# Reshaping a minibinder against glycerol-3-phosphate cytidylyltransferase

The surface this binder covered on bacterial glycerol-3-phosphate cytidylyltransferase had three main parts: a helix near the N-terminus, a strand with its neighboring loops, and a helical stretch near the C-terminus. All three mixed hydrophobic side chains with polar ones. The 88-residue minibinder lay across them using two helices and the adjoining loops.

Target sequence: MTTVYTCGTFDMFHVGHLNMLKAAKGLGDKLIVGVSTDEVVEEYKPGSLVVPYEQRLQIVSSIKYVDVCVAQTDRNKYKAWERLRYDVLVVGDDWFGKPDFNEYQEKLDRQGVKVVYLPYTPSVSSSMIRNVLEKRGRGKLL

Starting binder: GEEDKEPLSEKEFEEIFEILVAEFEARAENIFEASKNEEGLVLAVRFLVKQSFFGIDEVPEKDKEELFQRVKEYALRRYKEYLEKKAQ

The two are predicted to dock like this:
Amino acid sequence: MTTVYTCGTFDMFHVGHLNMLKAAKGLGDKLIVGVSTDEVVEEYKPGSLVVPYEQRLQIVSSIKYVDVCVAQTDRNKYKAWERLRYDVLVVGDDWFGKPDFNEYQEKLDRQGVKVVYLPYTPSVSSSMIRNVLEKRGRGKLL
Amino acid sequence: GEEDKEPLSEKEFEEIFEILVAEFEARAENIFEASKNEEGLVLAVRFLVKQSFFGIDEVPEKDKEELFQRVKEYALRRYKEYLEKKAQ
Repeated sequence: MTTVYTCGTFDMFHVGHLNMLKAAKGLGDKLIVGVSTDEVVEEYKPGSLVVPYEQRLQIVSSIKYVDVCVAQTDRNKYKAWERLRYDVLVVGDDWFGKPDFNEYQEKLDRQGVKVVYLPYTPSVSSSMIRNVLEKRGRGKLL
Repeated sequence: GEEDKEPLSEKEFEEIFEILVAEFEARAENIFEASKNEEGLVLAVRFLVKQSFFGIDEVPEKDKEELFQRVKEYALRRYKEYLEKKAQ
């Protein structure tokens, strides 16, 4: 059994989050998702939060790819591993630029945990690809 | 079905490949830093390509897979260069 873990705020849940959770589930048999408590978010990104923890938890726990939701009360991914013993950690765009990034990555690597980055923040590439394909229709009457 | 989808022209393929490479390059340092080996890098690239095609169903999966393979080859070359530079 391969256990996958990811965590995040999941504030103002959007399709990028959904696609990331689907891809994370595909990396193993069981997906555990940590949802950041309001206290955790306010500590490192004061004033950024829109949706309260209980609602964010309810939304994420309802996603069909999510097997277990847990409260994330600490940003330390290694402490989460000590408790959850996950085999794969999926990280998103807000993993980088944090003081602890390299420390967690080395510690997890020594435990044989695979860290996978999924860049789920929406980008312009879809619209640019759509524009390329729309040229096909320029000669057609609609 | 899949067989009903119009294959990408060579021009379309190259334009979309350039779009995907630019998307990869915007994230390359993060991908390299997160990757412990080639497997992790390839997973990130596959997700990035798949995400770029979200909501775009008119492209055959064969073409999407070929685009992924081309972006993967590019990304692996860049990763090798990154590792060689880091080791110096």

Every structure and binding outcome here came from computation, not measurement. Each design was built on the best one so far, the incumbent, and compared with it. Substitutions always refer to the binder.

## 1. E23P

Predicted binding was improved by E23P, in the binder's first helix. The glutamate had hydrogen-bonded to the target's S123 and rested against S125, whereas proline only grazed S125. Elsewhere, binder R46 reached target L27, and binder F47 exchanged target M20 for V90 and V116. The local contacts did not explain the gain, though a small shift in seating might have. This design became the incumbent.

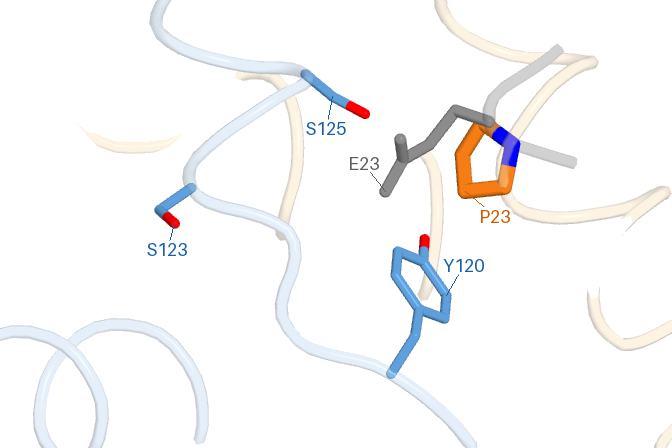
E23P near target Y120, S123 and S125, with the old side chain in gray, the new one in orange and target residues in blue. Throughout, dashed lines are the polar contacts of just the one model drawn; a bond that most other predictions lack is treated as absent in the text.

## 2. E12N and F54V

With E12N and F54V together, computed binding went down sharply. In the first helix, asparagine still touched target V132 and R136 but could not keep the salt bridge to R136, which binder E6 also let go of. In the loop after the second helix, F54 had spread over target V15, L18, N19 and K22, while the smaller valine merely brushed N19 and S126. Either substitution could have contributed, and neither was kept.

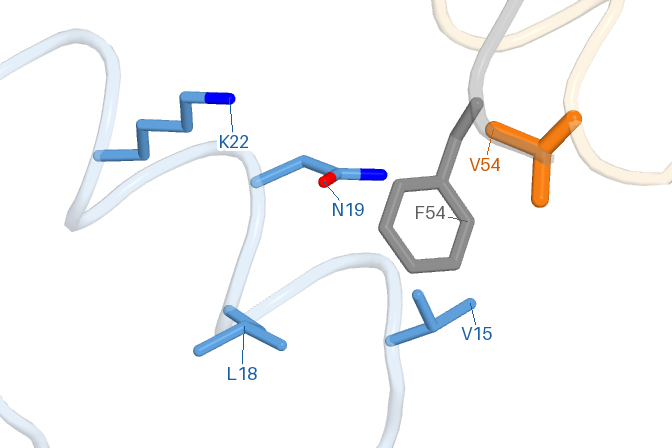
F54V beside target V15, L18, N19 and K22.

## 3. F47G and K50L

The combination of F47G and K50L, both in the second helix, was predicted to bind more tightly. F47 had lain against target A23, A24, L27, V90, V116 and L118, and glycine gave up nearly all of that. Leucine retained the lysine's contacts with target A23 and G26, using an uncharged side chain suited to that nonpolar patch. Binder Q51 also gained a hydrogen bond to the backbone of target P119.

Removing the ring may have let the helix settle differently, but the two effects could not be separated. Both substitutions joined the incumbent.

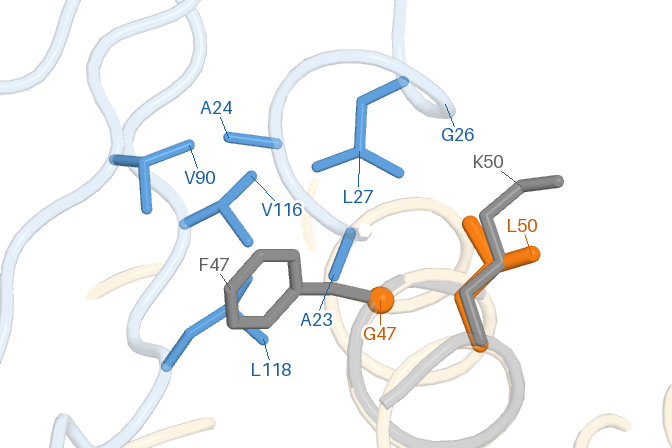
F47G and K50L among target A23, G26, L27, V90, V116 and L118.

## 4. A34R

A34R left predicted binding essentially unchanged. From the end of the first helix, arginine kept the backbone hydrogen bond to target Q105, reached F96 and Y117, and added a hydrogen bond to N102. Meanwhile, binder R27 and N30 lost contact with Y117, so gains and losses may have canceled. Alanine stayed.

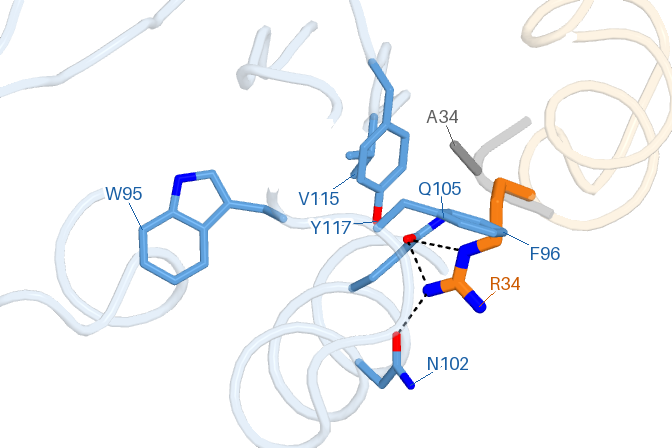
A34R with target F96, N102, Q105 and Y117.

## 5. L50R

L50R was computed to be unfavorable. Leucine had covered target A23 and G26, but arginine touched only G26. Alanine and glycine offer a charged group little to pair with, so a hydrophobic side chain probably fitted this spot better. The incumbent kept leucine.

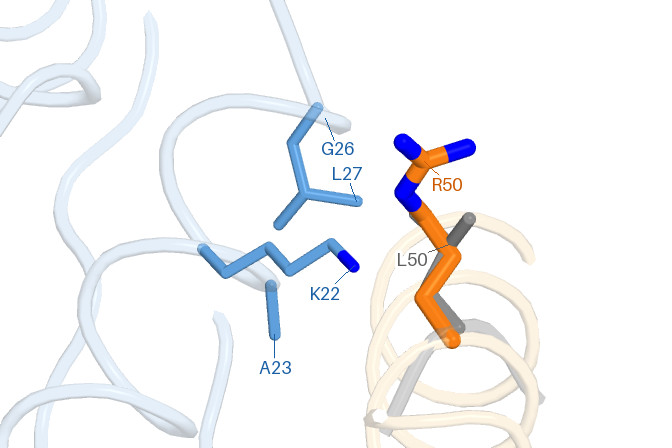
L50R facing target K22, A23, G26 and L27.

## 6. P23E

P23E restored the original glutamate, and computed binding went up. The side chain again lay against target S125, which proline had scarcely reached. Farther along, binder N30 gained a hydrogen bond to target Y117, E33 met F96, and N37 met K114.

Glutamate suits a helix better than proline does, yet the opposite substitution had been favorable in design 1. The preference apparently depended on the background, which now included G47 and L50. This design took over as the incumbent.

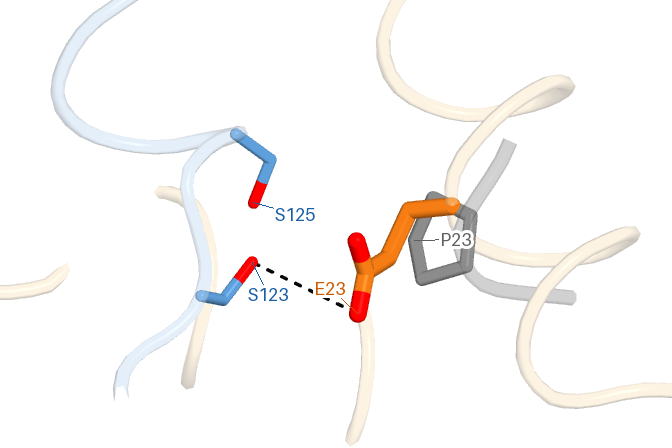
P23E next to target S123 and S125.

## 7. E58M

The predicted effect of E58M was neutral. In the loop after the second helix, methionine preserved the contact with target L133 and extended to R138 and G139. Binder E6 picked up a salt bridge to R138, while E12 lost its bridge to R136. The rearrangement brought no net benefit and was not carried forward.

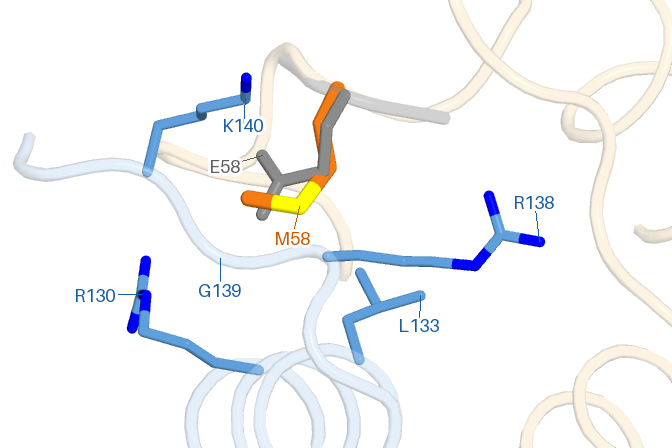
E58M near target L133, R138 and G139.

## 8. E12Q

Computed binding held steady with E12Q. Glutamine stayed against target V132 but lost the contact and salt bridge with R136, suggesting that this charge pair was dispensable. That cast some suspicion on F54V in design 2, although both the replacement at position 12 and the background differed there. E12 was retained.

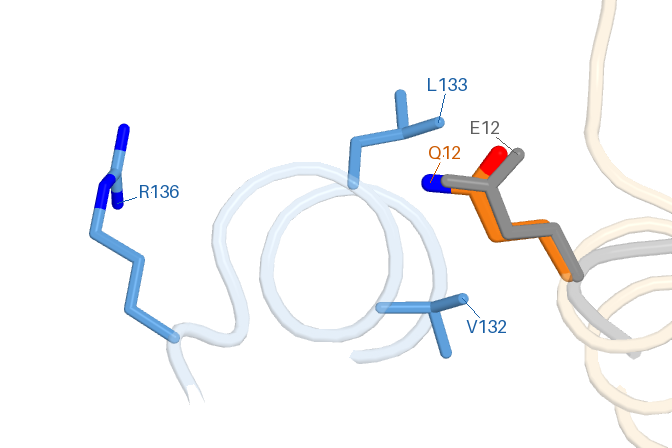
E12Q alongside target V132, L133 and R136.

## 9. E15Y

E15Y made no appreciable difference to predicted binding. Glutamate and tyrosine both leaned on target V132 from the first helix, and the aromatic ring found no additional partner. The incumbent stood.

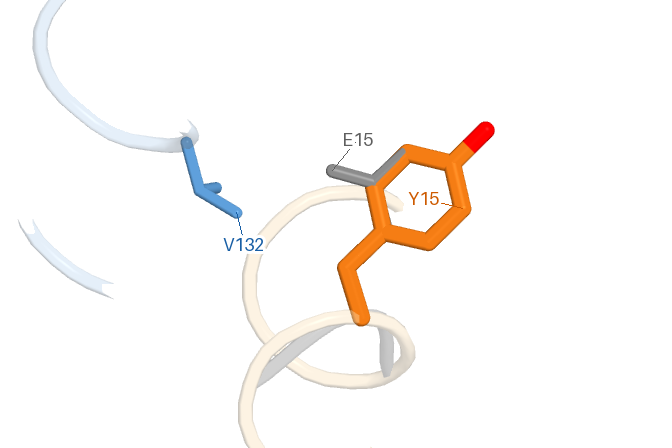
E15Y against target V132.

## 10. L50Q and F54L

Pairing L50Q with F54L reduced predicted binding. Glutamine, like arginine before it, held on to target G26 but lost A23. Leucine at position 54 kept target N19 and K22 without reaching V15 and L18. Both substitutions uncovered nonpolar target surface, a plausible cause that could not be assigned to either alone. The pair was dropped.

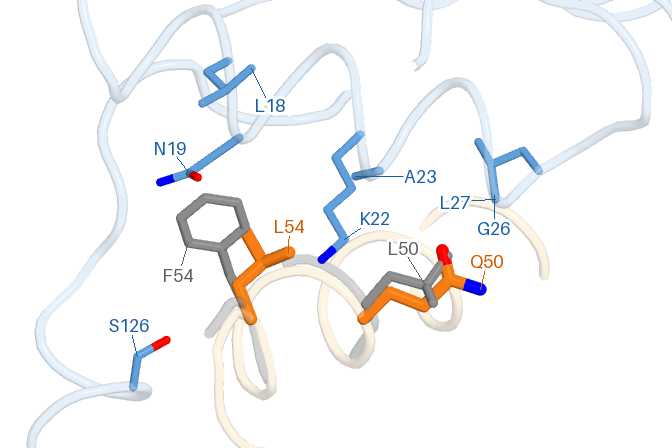
F54L and L50Q along target L18, N19, K22, A23 and G26.

## 11. I16V

With I16V, predicted binding was about the same. From the first helix, isoleucine had spanned target I129 and V132, and the shorter valine reached only I129. The V132 contact seemed to contribute little, but the substitution offered no advantage and was set aside.

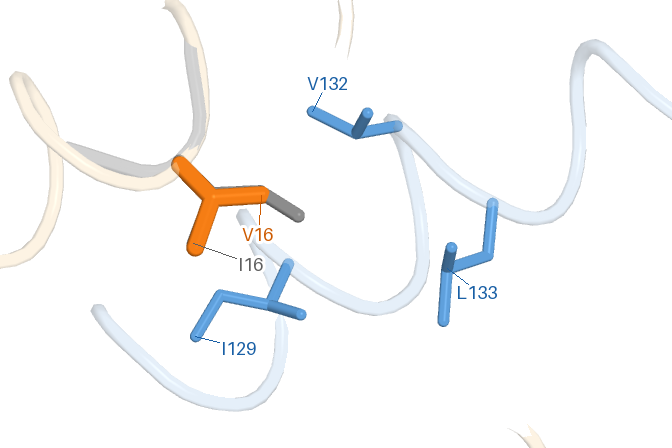
I16V opposite target I129, V132 and L133.

## 12. E23H

The E23H design was predicted to bind more weakly. Histidine touched target S125 just as glutamate had, so that contact did not explain the decline. The hydrogen bond from binder N30 to target Y117 disappeared, perhaps because the ring nudged the helix. Glutamate remained.

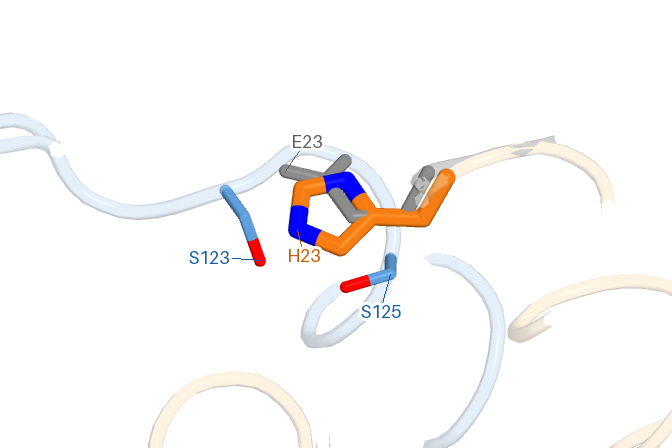
E23H by target S123 and S125.

## 13. L50I

L50I was computed to be neutral. Isoleucine covered target A23 and G26 and also touched K22. Set beside the arginine result, this suggested that hydrophobic character mattered more here than the exact branching. Leucine stayed in the incumbent.

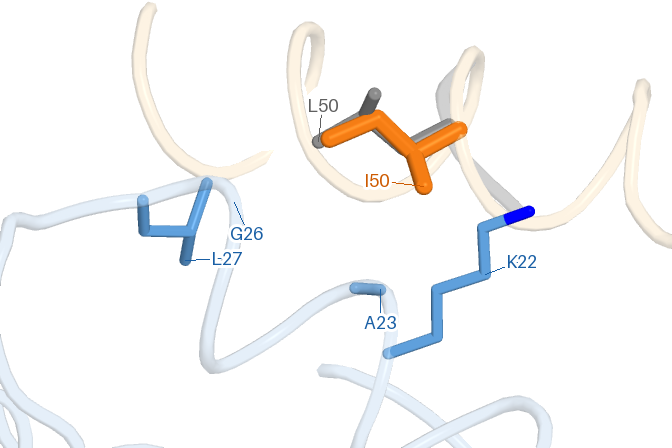
L50I over target K22, A23, G26 and L27.

## 14. I16T

Predicted binding was roughly unchanged by I16T. Threonine, shaped much like valine, kept target I129 and lost V132. Even a hydroxyl group appeared to be tolerated beside these hydrophobic residues. The substitution was not adopted.

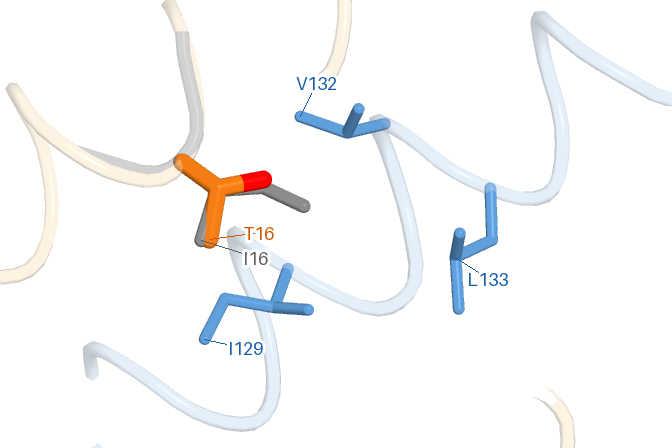
I16T facing target I129, V132 and L133.

## 15. I16M

I16M left computed binding level with the incumbent. The long, flexible methionine touched target L133 as well as I129 and V132, and binder E15 formed a salt bridge with target K135. Neither shrinking nor extending position 16 had mattered much, and isoleucine was kept.

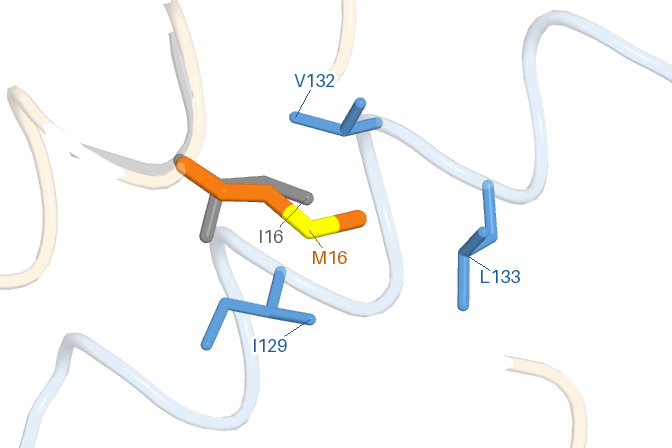
I16M with target I129, V132 and L133.

## 16. F53V

The predicted effect of F53V was negative. At the end of the second helix, phenylalanine had pressed against target I129, which valine could hardly reach. The neighbors suffered too, as binder Q51 lost target A23 and F54 lost V15. The ring probably both covered I129 and held this part of the binder in position, and it stayed.

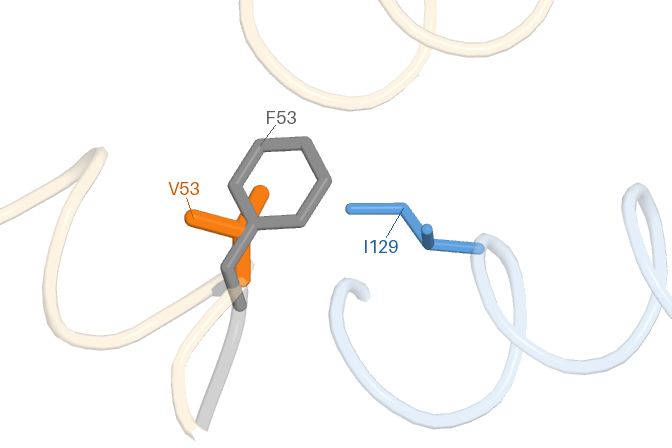
F53V across from target I129.

## 17. K36I

Computed binding showed no real change with K36I. In the loop between the binder's helices, both side chains touched target Q105 and D109. Lysine had made no salt bridge with D109, which may be why its charge was not missed. The incumbent was unaltered.

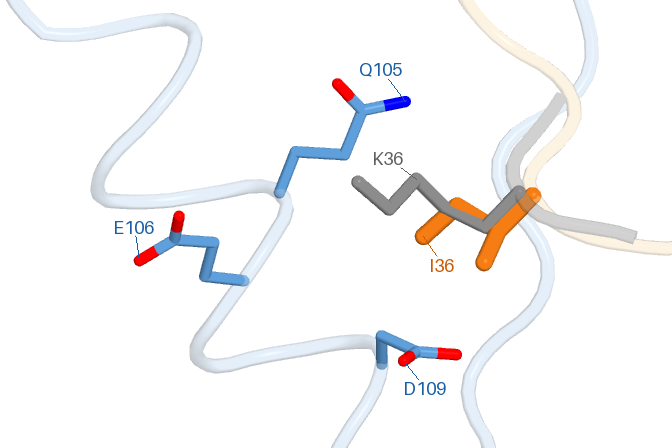
K36I near target Q105, E106 and D109.

## 18. E23R

With E23R, computed binding went down. Arginine made a hydrogen bond to target S125 in place of glutamate's packing contact, but binder E33 lost target F96 and N37 lost K114. As with histidine, a bulkier side chain may have disturbed contacts farther along the binder. Arginine was not kept.

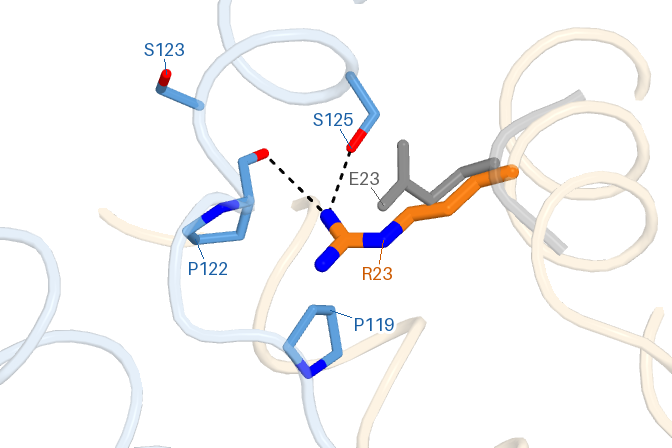
E23R among target P119, P122, S123 and S125.

## 19. E23A

E23A had a neutral predicted effect. Alanine made only slight contact with target S125, so neither glutamate's charge nor its reach seemed necessary. In this background, a small, helix-friendly residue sufficed where histidine and arginine had been unfavorable. The incumbent held.

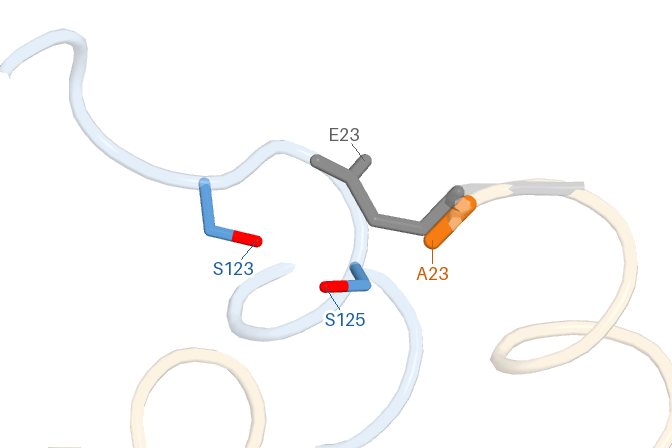
E23A beside target S123 and S125.

## The resulting binder

Design 6 was the best overall. It had a confidently modelled interface and was predicted to bind far more tightly than the starting binder. Because position 23 had returned to glutamate, it differed from the start only by F47G and K50L.

Final binder: GEEDKEPLSEKEFEEIFEILVAEFEARAENIFEASKNEEGLVLAVRGLVLQSFFGIDEVPEKDKEELFQRVKEYALRRYKEYLEKKAQ

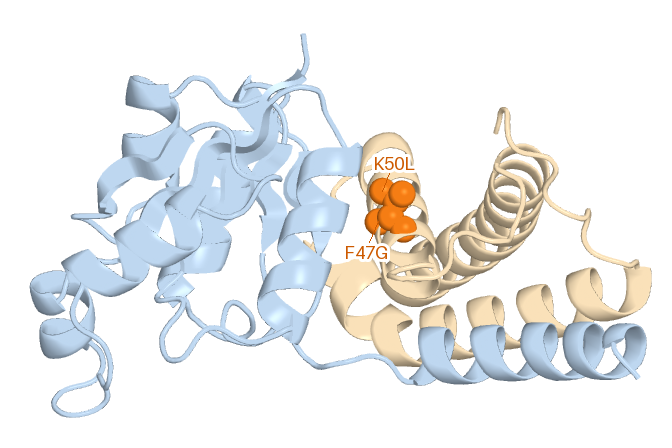
The whole final complex, with the target in pale blue, the binder in pale orange and the side chains that differ from the start as orange spheres.

## What this target wants

The predictions favored hydrophobic coverage from the end of the binder's second helix and the following loop. Position 50 did best with leucine or isoleucine over target A23 and G26, and position 53 preferred phenylalanine to valine against I129. Phenylalanine at 54, spanning target V15, L18, N19 and K22, also looked worth keeping, though it was never replaced alone. Glycine at 47 was favored together with L50, despite the contacts it gave up.

Around these sat interactions that were never tested directly. Binder Q51, S52 and G55 hydrogen-bonded to target N19, P119, S125, S126 and R130. Binder I19 lay against target S125, M128 and I129, N30 hydrogen-bonded to Y117, and E39 formed a salt bridge with K114.

Binder positions 12, 15, 16, 34, 36 and 58 tolerated the single substitutions tried, and extra contacts there brought no predicted gain. With G47 and L50 in place, the predictions favored glutamate or alanine at 23 over proline, histidine or arginine. They also argued against arginine at 50 and valine at 53 and, less certainly, against glutamine at 50 or a smaller side chain at 54.